Sequence changes in an antibody Fv against a PilZ domain protein from Pseudomonadaceae

Target, PilZ domain protein: MRQHSRLTSRNLGRIEVTEAGSETPLGHVTDLSIGGLGLLVSQPLNEGTSYSLCLHVPDHRDILYQVPVEVTCRWVRRGRRRDTYEVGFSLDQPSQAFNDLVAQLLPRRR
Starting antibody, VH and VL: VH: EVKLQESGPGLVAPSQSLSITCTVSGFSLEFAVLNWVRQPPGKGLEWLGMIKMLGTTFYNSALKSRLSISKDNSKSQVFLKMNSLQTDDTARYYCARVDLPLGVSRMIYWGQGTSVTVSS VL: DIELTQSPASLAVSLGQRATISCRASKSLISNGRNLLFWYQQKPGQPPKLLIYLASKLQSGVPDRFWGSGSGTDFTLNIHPVEEEDAATYYCQHADQSYTTFGAGTKLEIK

Predicted complex (target, then binder):
């Protein structure tokens, strides 16, 4: 089965993330795939908890657009810097906007 | 400024359907989670259901068979429909937006509610 | 389904005294180390206003004469000193990402 490639060479950290109803940044993207989302955050999140998140994505003109996702936190671990945490999520349901984002950011296959 | 405003029919006959609209402003409905809550005159609050950002809905189990929540992001409107009304469905109906700090659902923003009387 | 039982149904308290309102849940409200219990104030003719979240955290703009305590299944809301504007009905609420329920309410009157 061909897996979706993760965009590790792209500047994923430019995608800032907020929760629904909040303007305060939660963190930024570290990993992105069809079935998953990785973040670096400044506060620990809770495994098993669902989150309603908004990805703030720069387009090719650096104008931000938002992508809504509903996710469940699957793991949390301490980040490399003090008071940072790496968090992995699964998507609770498919989202065309998210899938389009992943497809846009993956390296081209032949 | 965040605002929510409910509008509904006021008076409805038993066995008919209720339709209420919550019109929002000061935020984008596409990136919000909304709840419906009702309150019969002189009585307590009863949660009806919610609609999440991507359209997934959850309902009070006792009322689920009669409820439908939907939205139109382009119109900034959330809709509540309730079928098979009875007189004990007489209540003030509220919509409320949650604030989700660290996944915690807080109902911070409420409309003023709209009064619905179910009477023959 | 979770039931929240509030007591008393009503109480009358003199200005400056303490009001204590109880909420008991039919099962533990702890999820991932957090008590998913909330307190709301509702004055006549107004929508509810959030006072306390996660059992004990004070919502922004709420005076610190309100405080919540308790864990698991037993929770209290305290008001001290009680002031005239505190005449209202108080509700406990449990909520997660897919479900919400309210207690029946406690009416506070000022003597």
């Amino acid at each position: 089965m061909r897996q979706h490639s993760r965009l590790t060479s792209r500047n994923l950290g430019r995608i800032e993330v907020t929760e629904a109803g909040s303007e305060t940044p939660l963190g930024h993207v570290t990993d992105l795939s069809i079935g998953g989302l990785g973040l670096l955050v400044s506060q620990p999140l809770n495994e098993g908890t669902s989150y309603s998140l908004c990805l703030h994505v720069p387009d090719h003109r650096d104008i931000l657009y938002q992508v809504p996702v509903e996710v469940t936190c699957r793991w949390v671990r301490r980040g490399r810097r003090r008071d940072t945490y790496e968090v992995g999520f699964s998507l609770d349901q498919p989202s065309q906007a998210f899938n389009d984002l992943v497809a846009q950011l993956l390296p081209r296959r032949r | 400024e965040v605002k929510l405003q409910e509008s509904g029919p006021g008076l409805v006959a038993p066995s008919q359907s209720l339709s209420i609209t919550c019109t929002v402003s000061g935020f984008s409905l596409e990136f919000a989670v909304l709840n419906w809550v009702r309150q019969p005159p002189g009585k307590g609050l009863e949660w009806l259901g919610m609609i999440k950002m991507l359209g997934t809905t959850f309902y009070n189990s006792a009322l689920k068979s009669r409820l439908s929540i939907s939205k139109d992001n382009s119109k900034s409107q959330v809709f509540l429909k309730m079928n098979s009304l009875q007189t004990d469905d007489t209540a003030r109906y509220y919509c409320a937006r949650v604030d989700l700090p660290l996944g915690v659902s807080r109902m911070i923003y409420w409309g003023q509610g709209t009064s619905v009387t179910v009477s023959s | 389904d979770i039931e929240l039982t509030q007591s008393p149904a009503s109480l009358a308290v003199s200005l400056g005294q303490r009001a204590t309102i109880s909420c008991r849940a039919s099962k533990s409200l702890i999820s991932n180390g957090r008590n998913l219990l909330f307190w709301y104030q509702q004055k006549p003719g107004q929508p509810p206003k959030l006072l306390i979240y996660l059992a004990s955290k004070l919502q922004s703009g709420v005076p610190d004469r309100f405080w919540g305590s308790g864990s698991g299944t037993d929770f209290t809301l305290n008001i001290h000193p009680v002031e005239e504007e505190d005449a209202a009905t108080y509700y406990c609420q449990h909520a997660d990402q897919s479900y919400t329920t309210f207690g029946a309410g406690t009416k506070l009157e000022i003597k």

The target belongs to a family best known for binding the bacterial messenger cyclic di-GMP. The antibody meets a face built from two strand segments, G48 to C54 and Q66 to E70, flanked by E19 and the loops A20 to S22, Q43 to E47 and Q93 to S95. In the starting design, VH F31, M53 and L54 cover the apolar part around P68, VH K52 forms a salt bridge with target E70, and VH T56 hydrogen bonds to Q93. The backbones of VH L102 and G103 hydrogen bond to E19, while VL N32 and Q97 reach N46 to S50. Antibody residues are numbered sequentially along each chain. All structures and all shifts in binding described here are computed predictions, and no measurement has confirmed them. Each design is compared with the running best, which at first is the starting antibody.

The first design combines VH E30A and M53R. E30 only grazes target P68, whereas M53 lies against A20, S52, L53, P68 and E70 and makes a backbone hydrogen bond to E70. Predicted binding is reduced, and the running best stands. The modelled antibody shifts to a different placement, where R53 forms a salt bridge with E16 and hydrogen bonds to the backbone of R14, which A30 also contacts. Arginine's positive charge probably favors E16 over the apolar patch that methionine covers.

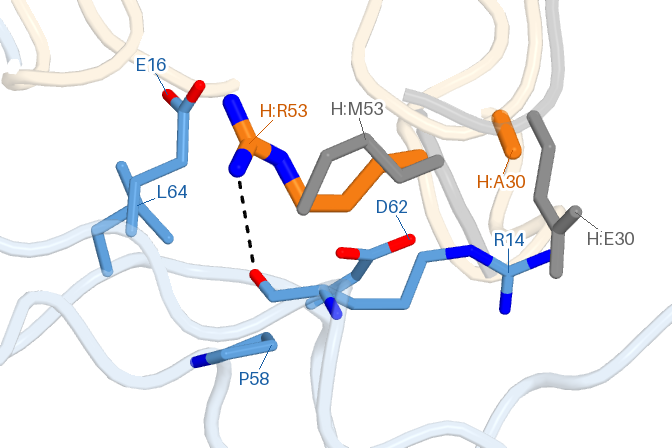
Close-up of VH M53R and E30A, with the old side chains in gray, the new ones in orange and target residues R14, E16, P58, D62 and L64 in blue; the old binder is laid onto the new pose. Throughout, dashed lines are the polar contacts of just the one model drawn; some don't hold up in repeat predictions, and the text doesn't count them.

The next design carries four VH changes: F31L, D99S, L100Y and G103K. F31 sits against C54, Q66 and P68; D99 and L100 touch the target lightly, at G21 and at E19, A20 and S52; G103 offers its backbone to E19. The design is far inferior by the score and is set aside. Its placement is not predicted reliably, so no new contacts can be read, and the four changes cannot be separated.

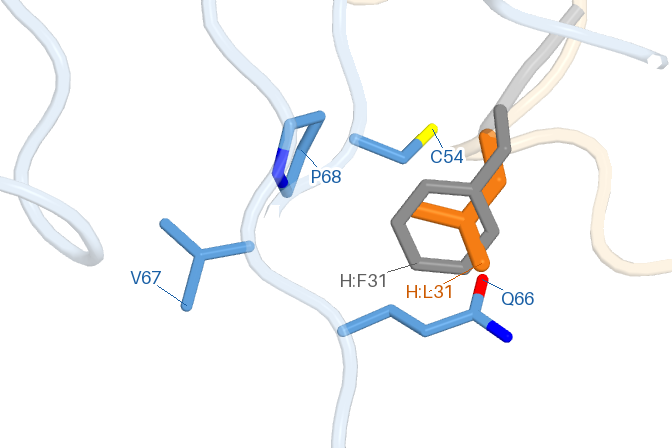
Close-up of VH F31L with target residues C54, Q66, V67 and P68.

Two CDR-H3 changes follow, VH L102N and S105M. L102 hydrogen bonds to E19 through its backbone and rests its side chain on Q43; S105 has no lasting contact. This design is superior by the score and becomes the running best. N102 keeps the bond to E19 and adds side-chain hydrogen bonds to Y51 and to the backbone of P44, while M105 still touches nothing steadily. A polar amide plausibly suits this polar pocket better than leucine does.

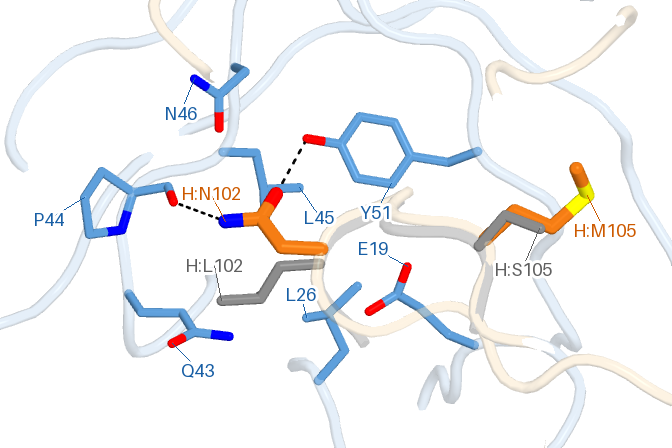
Close-up of VH L102N and S105M with target residues E19, L26, Q43, P44, L45, N46 and Y51.

VH E30H, F31V, L54F and V98L are then made together. F31 covers C54, Q66 and P68, L54 lies on P68, E70 and Q93, E30 has a slight contact with P68, and V98 has none that lasts. Predicted binding is greatly reduced, and the changes are dropped. The model gives no trustworthy placement, which leaves the cause open among the four.

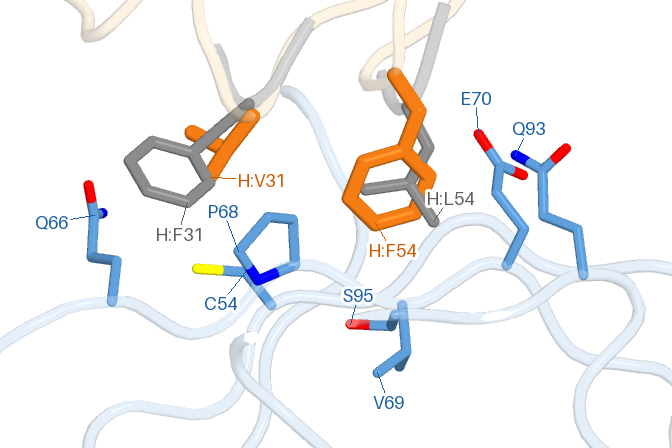
Close-up of VH L54F and F31V with target residues C54, Q66, P68, V69, E70, Q93 and S95.

The following design has VH F31H, D99F, L100I and N102Y. It replaces the F31 contacts with C54, Q66 and P68, the light touches of D99 and L100, and the hydrogen bonds of N102 to E19, P44 and Y51. It is inferior by the score, so the running best is kept. The antibody settles elsewhere: H31 meets G13, R14 and H28, Y102 lies among E16, T18, E23, P25 and H56, I100 only brushes E23 and P25, and F99 holds nothing. Losing the amide at 102 may contribute, but the changes are not isolated.

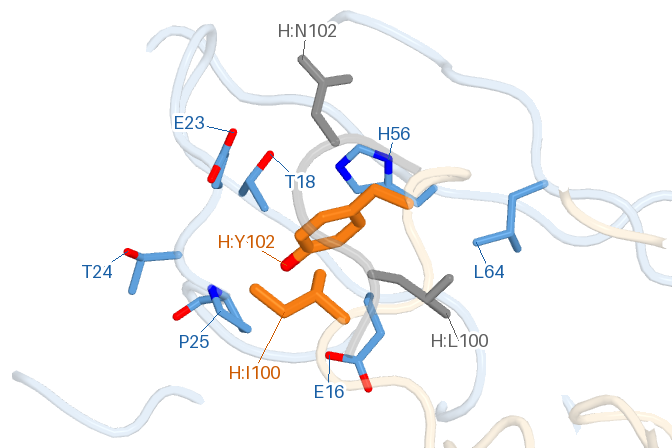
Close-up of VH N102Y and L100I with target residues E16, T18, E23, T24, P25, H56 and L64; the old binder is laid onto the new pose.

One change in each chain comes next, VH L54F and VL Q97R. L54 contacts P68, E70 and Q93, and Q97 rests on S50. Predicted binding drops sharply, and neither change is carried forward. With no dependable placement, the contacts do not show whether the bulkier ring, the added charge or both are at fault.

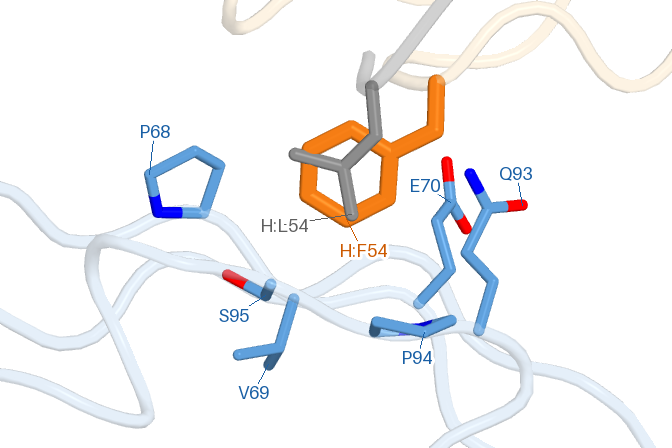
Close-up of VH L54F with target residues P68, V69, E70, Q93, P94 and S95.

Another design joins VH V33D, L54N and L100F to VL N32S. V33 and L100 touch the target only lightly, V33 at S52. L54 contacts P68, E70 and Q93, and VL N32 holds N46, G48 and T49, with hydrogen bonds to N46 and T49. The result is far inferior by the score, and the running best remains. The predicted placement is again unreliable; putting polar groups at 33 and 54, near apolar contacts, is one possible reason.

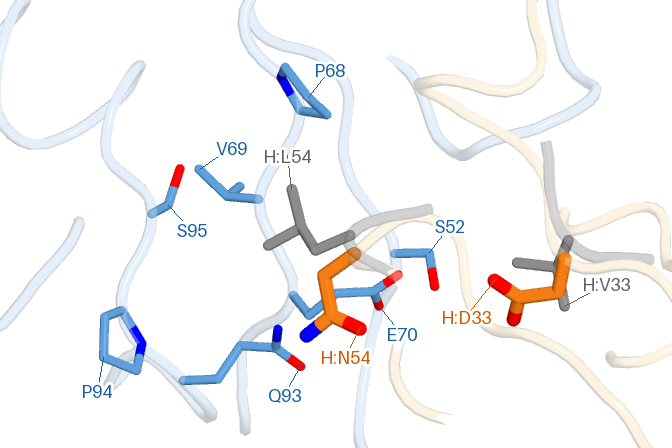
Close-up of VH L54N and V33D with target residues S52, P68, V69, E70, Q93, P94 and S95; the variant is laid onto the earlier design's pose.

VH L54F and T56N are paired in the next design. Both old residues reach Q93, L54 by contact (along with P68 and E70) and T56 by a hydrogen bond. Predicted binding is much reduced, and the pair is rejected. No new contacts can be trusted, and the separate effects of the two changes remain unknown.

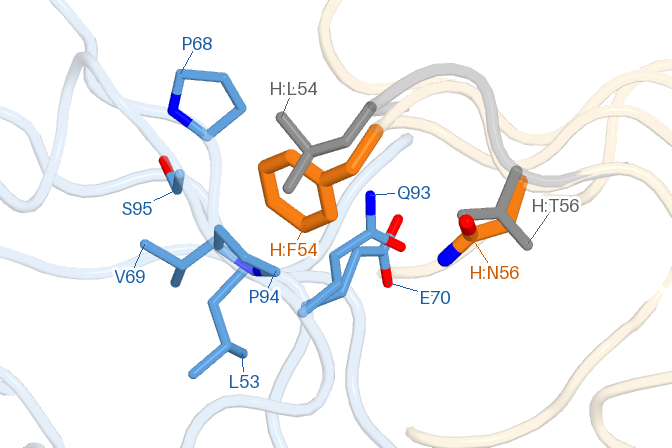
Close-up of VH L54F and T56N with target residues L53, P68, V69, E70, Q93, P94 and S95; the variant is laid onto the earlier design's pose.

A gentler change at the same position, VH L54I, is joined by VL N32F. L54 touches P68, E70 and Q93; N32 hydrogen bonds to N46 and T49 and lies on G48. By the score the design is far inferior, and the running best does not move. I54 keeps all three contacts of leucine, while F32 rests on E47 and G48 without either hydrogen bond. Phenylalanine's inability to replace those polar bonds is a likely part of the loss.

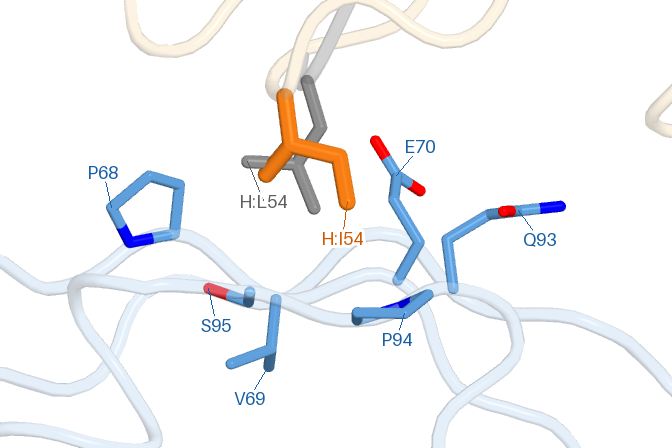
Close-up of VH L54I with target residues P68, V69, E70, Q93, P94 and S95.

VH F31L returns, now with VL R34F. F31 covers C54, Q66 and P68, and R34 lies against N46. Predicted binding is far weaker, and the design is discarded. Yet L31 and F34 keep the contacts of the residues they replace. Nearby, VH N102 loses its bond to Y51, and VL N32 trades its bond to N46 and its contact with G48 for simple contact with N46. These losses seem too small to explain so large a drop.

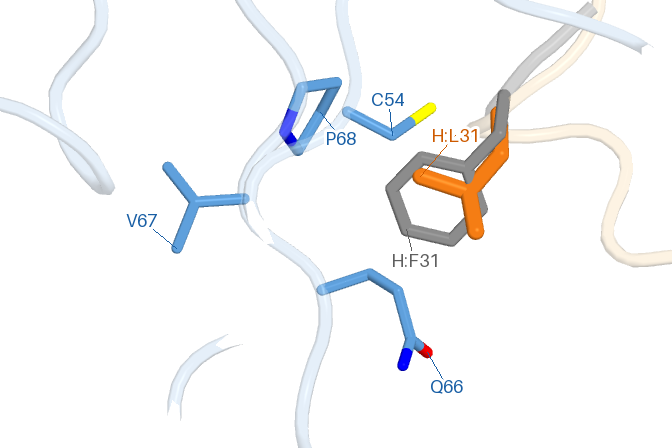
Close-up of VH F31L with target residues C54, Q66, V67 and P68.

VH R97D and V98A alter the base of CDR-H3. The side chain of R97 hydrogen bonds to the backbone of G21, and V98 has no steady contact. Predicted binding is essentially unchanged, and the running best is retained. D97 finds no partner and A98 grazes A20 and G21; N102 gains a bond to N46 while VL N32 and R34 lose contacts there. Gains and losses may roughly cancel.

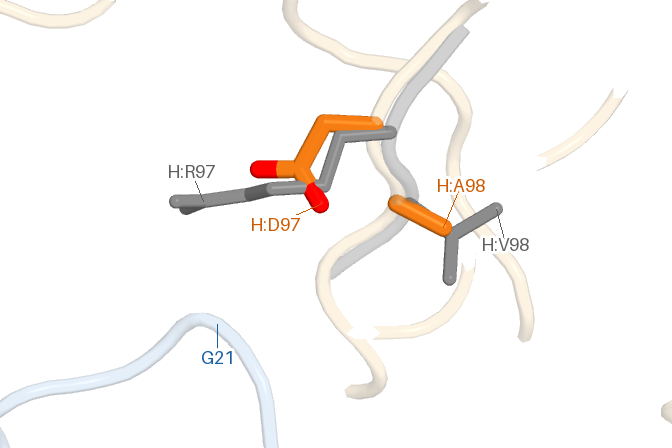
Close-up of VH R97D and V98A with target residue G21.

VH F31G and T56Y are tried together, replacing the F31 contacts with C54, Q66 and P68 and the T56 hydrogen bond to Q93. The design is far inferior by the score and goes no further. The antibody is placed differently, with G31 touching nothing and Y56 against R61 and D62, its backbone bonded to D62. Glycine has no side chain to cover the apolar patch, a probable contributor.

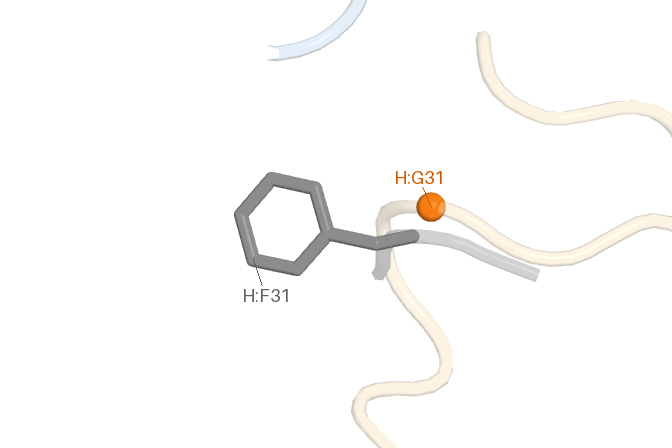
Close-up of VH F31G, with the old binder laid onto the new pose; no target residue is close enough to be drawn.

The next two changes are neighbors in CDR-H3, VH L100F and P101L. L100 lightly touches E19, A20 and S52, and P101 lightly touches E19. Predicted binding is improved, and this design becomes the running best. F100 now sits firmly on the same three residues and shares a backbone-to-backbone hydrogen bond with A20, while L101 still only grazes E19. The larger ring at 100 probably fills more of the surface.

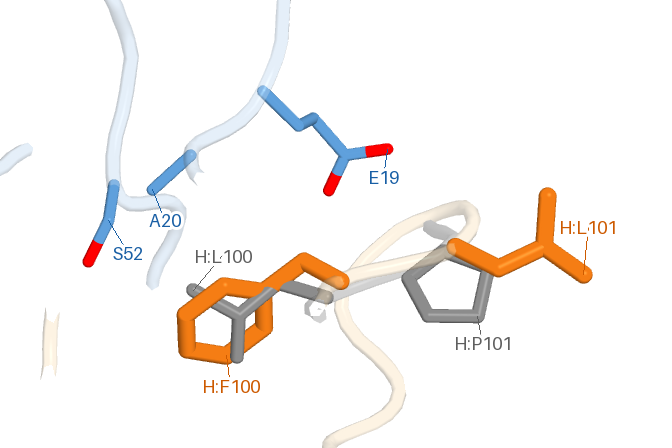
Close-up of VH L100F and P101L with target residues E19, A20 and S52.

Four VH changes build on it: F31V, D99N, F100Q and M105N. F31 covers C54, Q66 and P68, D99 lies on G21, F100 holds E19, A20 and S52, and M105 is idle. The design is superior by the score and replaces the running best. V31 keeps all the F31 contacts. The side chain of N99 hydrogen bonds to the backbone of G21, and that of Q100 to the backbone of S52, with further contact to E19 and Y51; the backbone bond to A20 survives, and N105 remains idle. Amides able to bond with exposed backbone are a plausible source of the gain, though the four changes came together.

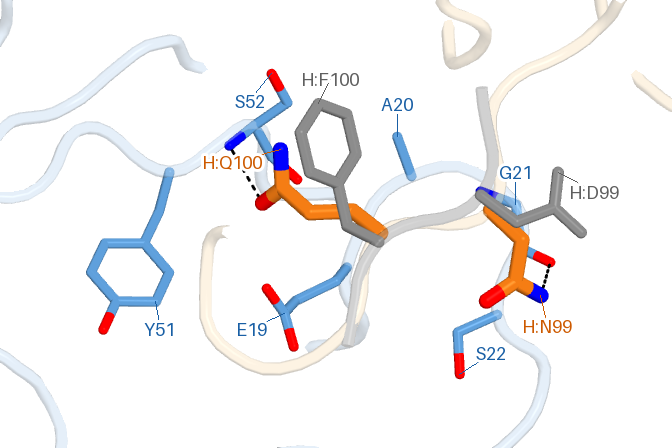
Close-up of VH F100Q and D99N with target residues E19, A20, G21, S22, Y51 and S52.

VH S28P, Q100N and N102G are combined with VL N32F. S28 only brushes Q66. Q100 and N102 supply the hydrogen bonds to S52, P44, N46 and Y51, besides backbone bonds to A20 and E19, and N32 bonds to T49 and the backbone of E47. Predicted binding is greatly reduced, and the running best holds. P28 changes little, N100 loses Y51 and S52, G102 keeps only its backbone bond to E19, and F32 has contact alone, with N46 and G48. The loss of several polar side-chain bonds at once is the likely reason.

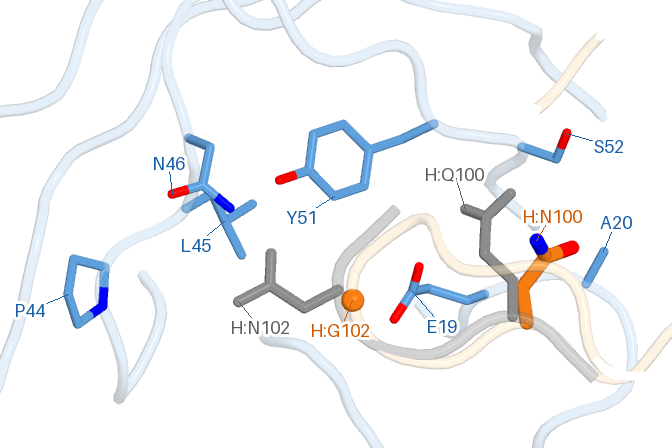
Close-up of VH Q100N and N102G with target residues E19, A20, P44, L45, N46, Y51 and S52.

The best design overall therefore carries VH F31V, D99N, L100Q, P101L, L102N and S105N relative to the start, and its predicted binding is far better.

Final antibody, VH and VL: VH: EVKLQESGPGLVAPSQSLSITCTVSGFSLEVAVLNWVRQPPGKGLEWLGMIKMLGTTFYNSALKSRLSISKDNSKSQVFLKMNSLQTDDTARYYCARVNQLNGVNRMIYWGQGTSVTVSS VL: DIELTQSPASLAVSLGQRATISCRASKSLISNGRNLLFWYQQKPGQPPKLLIYLASKLQSGVPDRFWGSGSGTDFTLNIHPVEEEDAATYYCQHADQSYTTFGAGTKLEIK

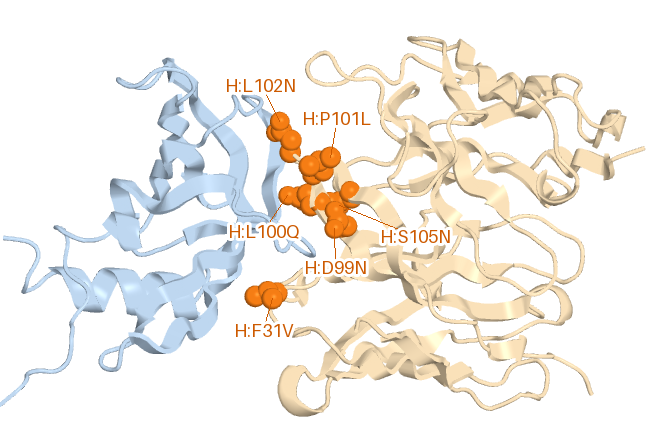
The whole final complex, with the target in pale blue, the binder in pale orange and the side chains that differ from the start as orange spheres.

The predictions favor a binder that matches an apolar patch on one side and a polar, backbone-rich edge on the other. Around C54, Q66 and P68, VH 31 needs an apolar side chain: phenylalanine and valine both serve in leading designs, while glycine and histidine lose the patch in theirs. Leucine keeps the contacts but appears only in poor combinations. VH M53 and L54 extend this cover and are best left alone, since arginine at 53 accompanies a shift away and phenylalanine, isoleucine and asparagine at 54 all occur in designs that fall far, though never alone. VH K52 pairs with E70 and was never varied, and T56 is best kept for its bond to Q93.

Along E19 to G21 and P44 to S52, amides look most useful: asparagine at VH 99 and 102, glutamine at VH 100, asparagine at VL 32 and glutamine at VL 97. VH G103 adds a backbone bond to E19. VH R97 seems more tolerant, as its loss alongside V98A costs little. The main things to avoid are a charge placed on the apolar patch, and a ring or a bare glycine where an amide makes several hydrogen bonds. Because most changes were made in groups, these are leanings rather than proven rules for each position.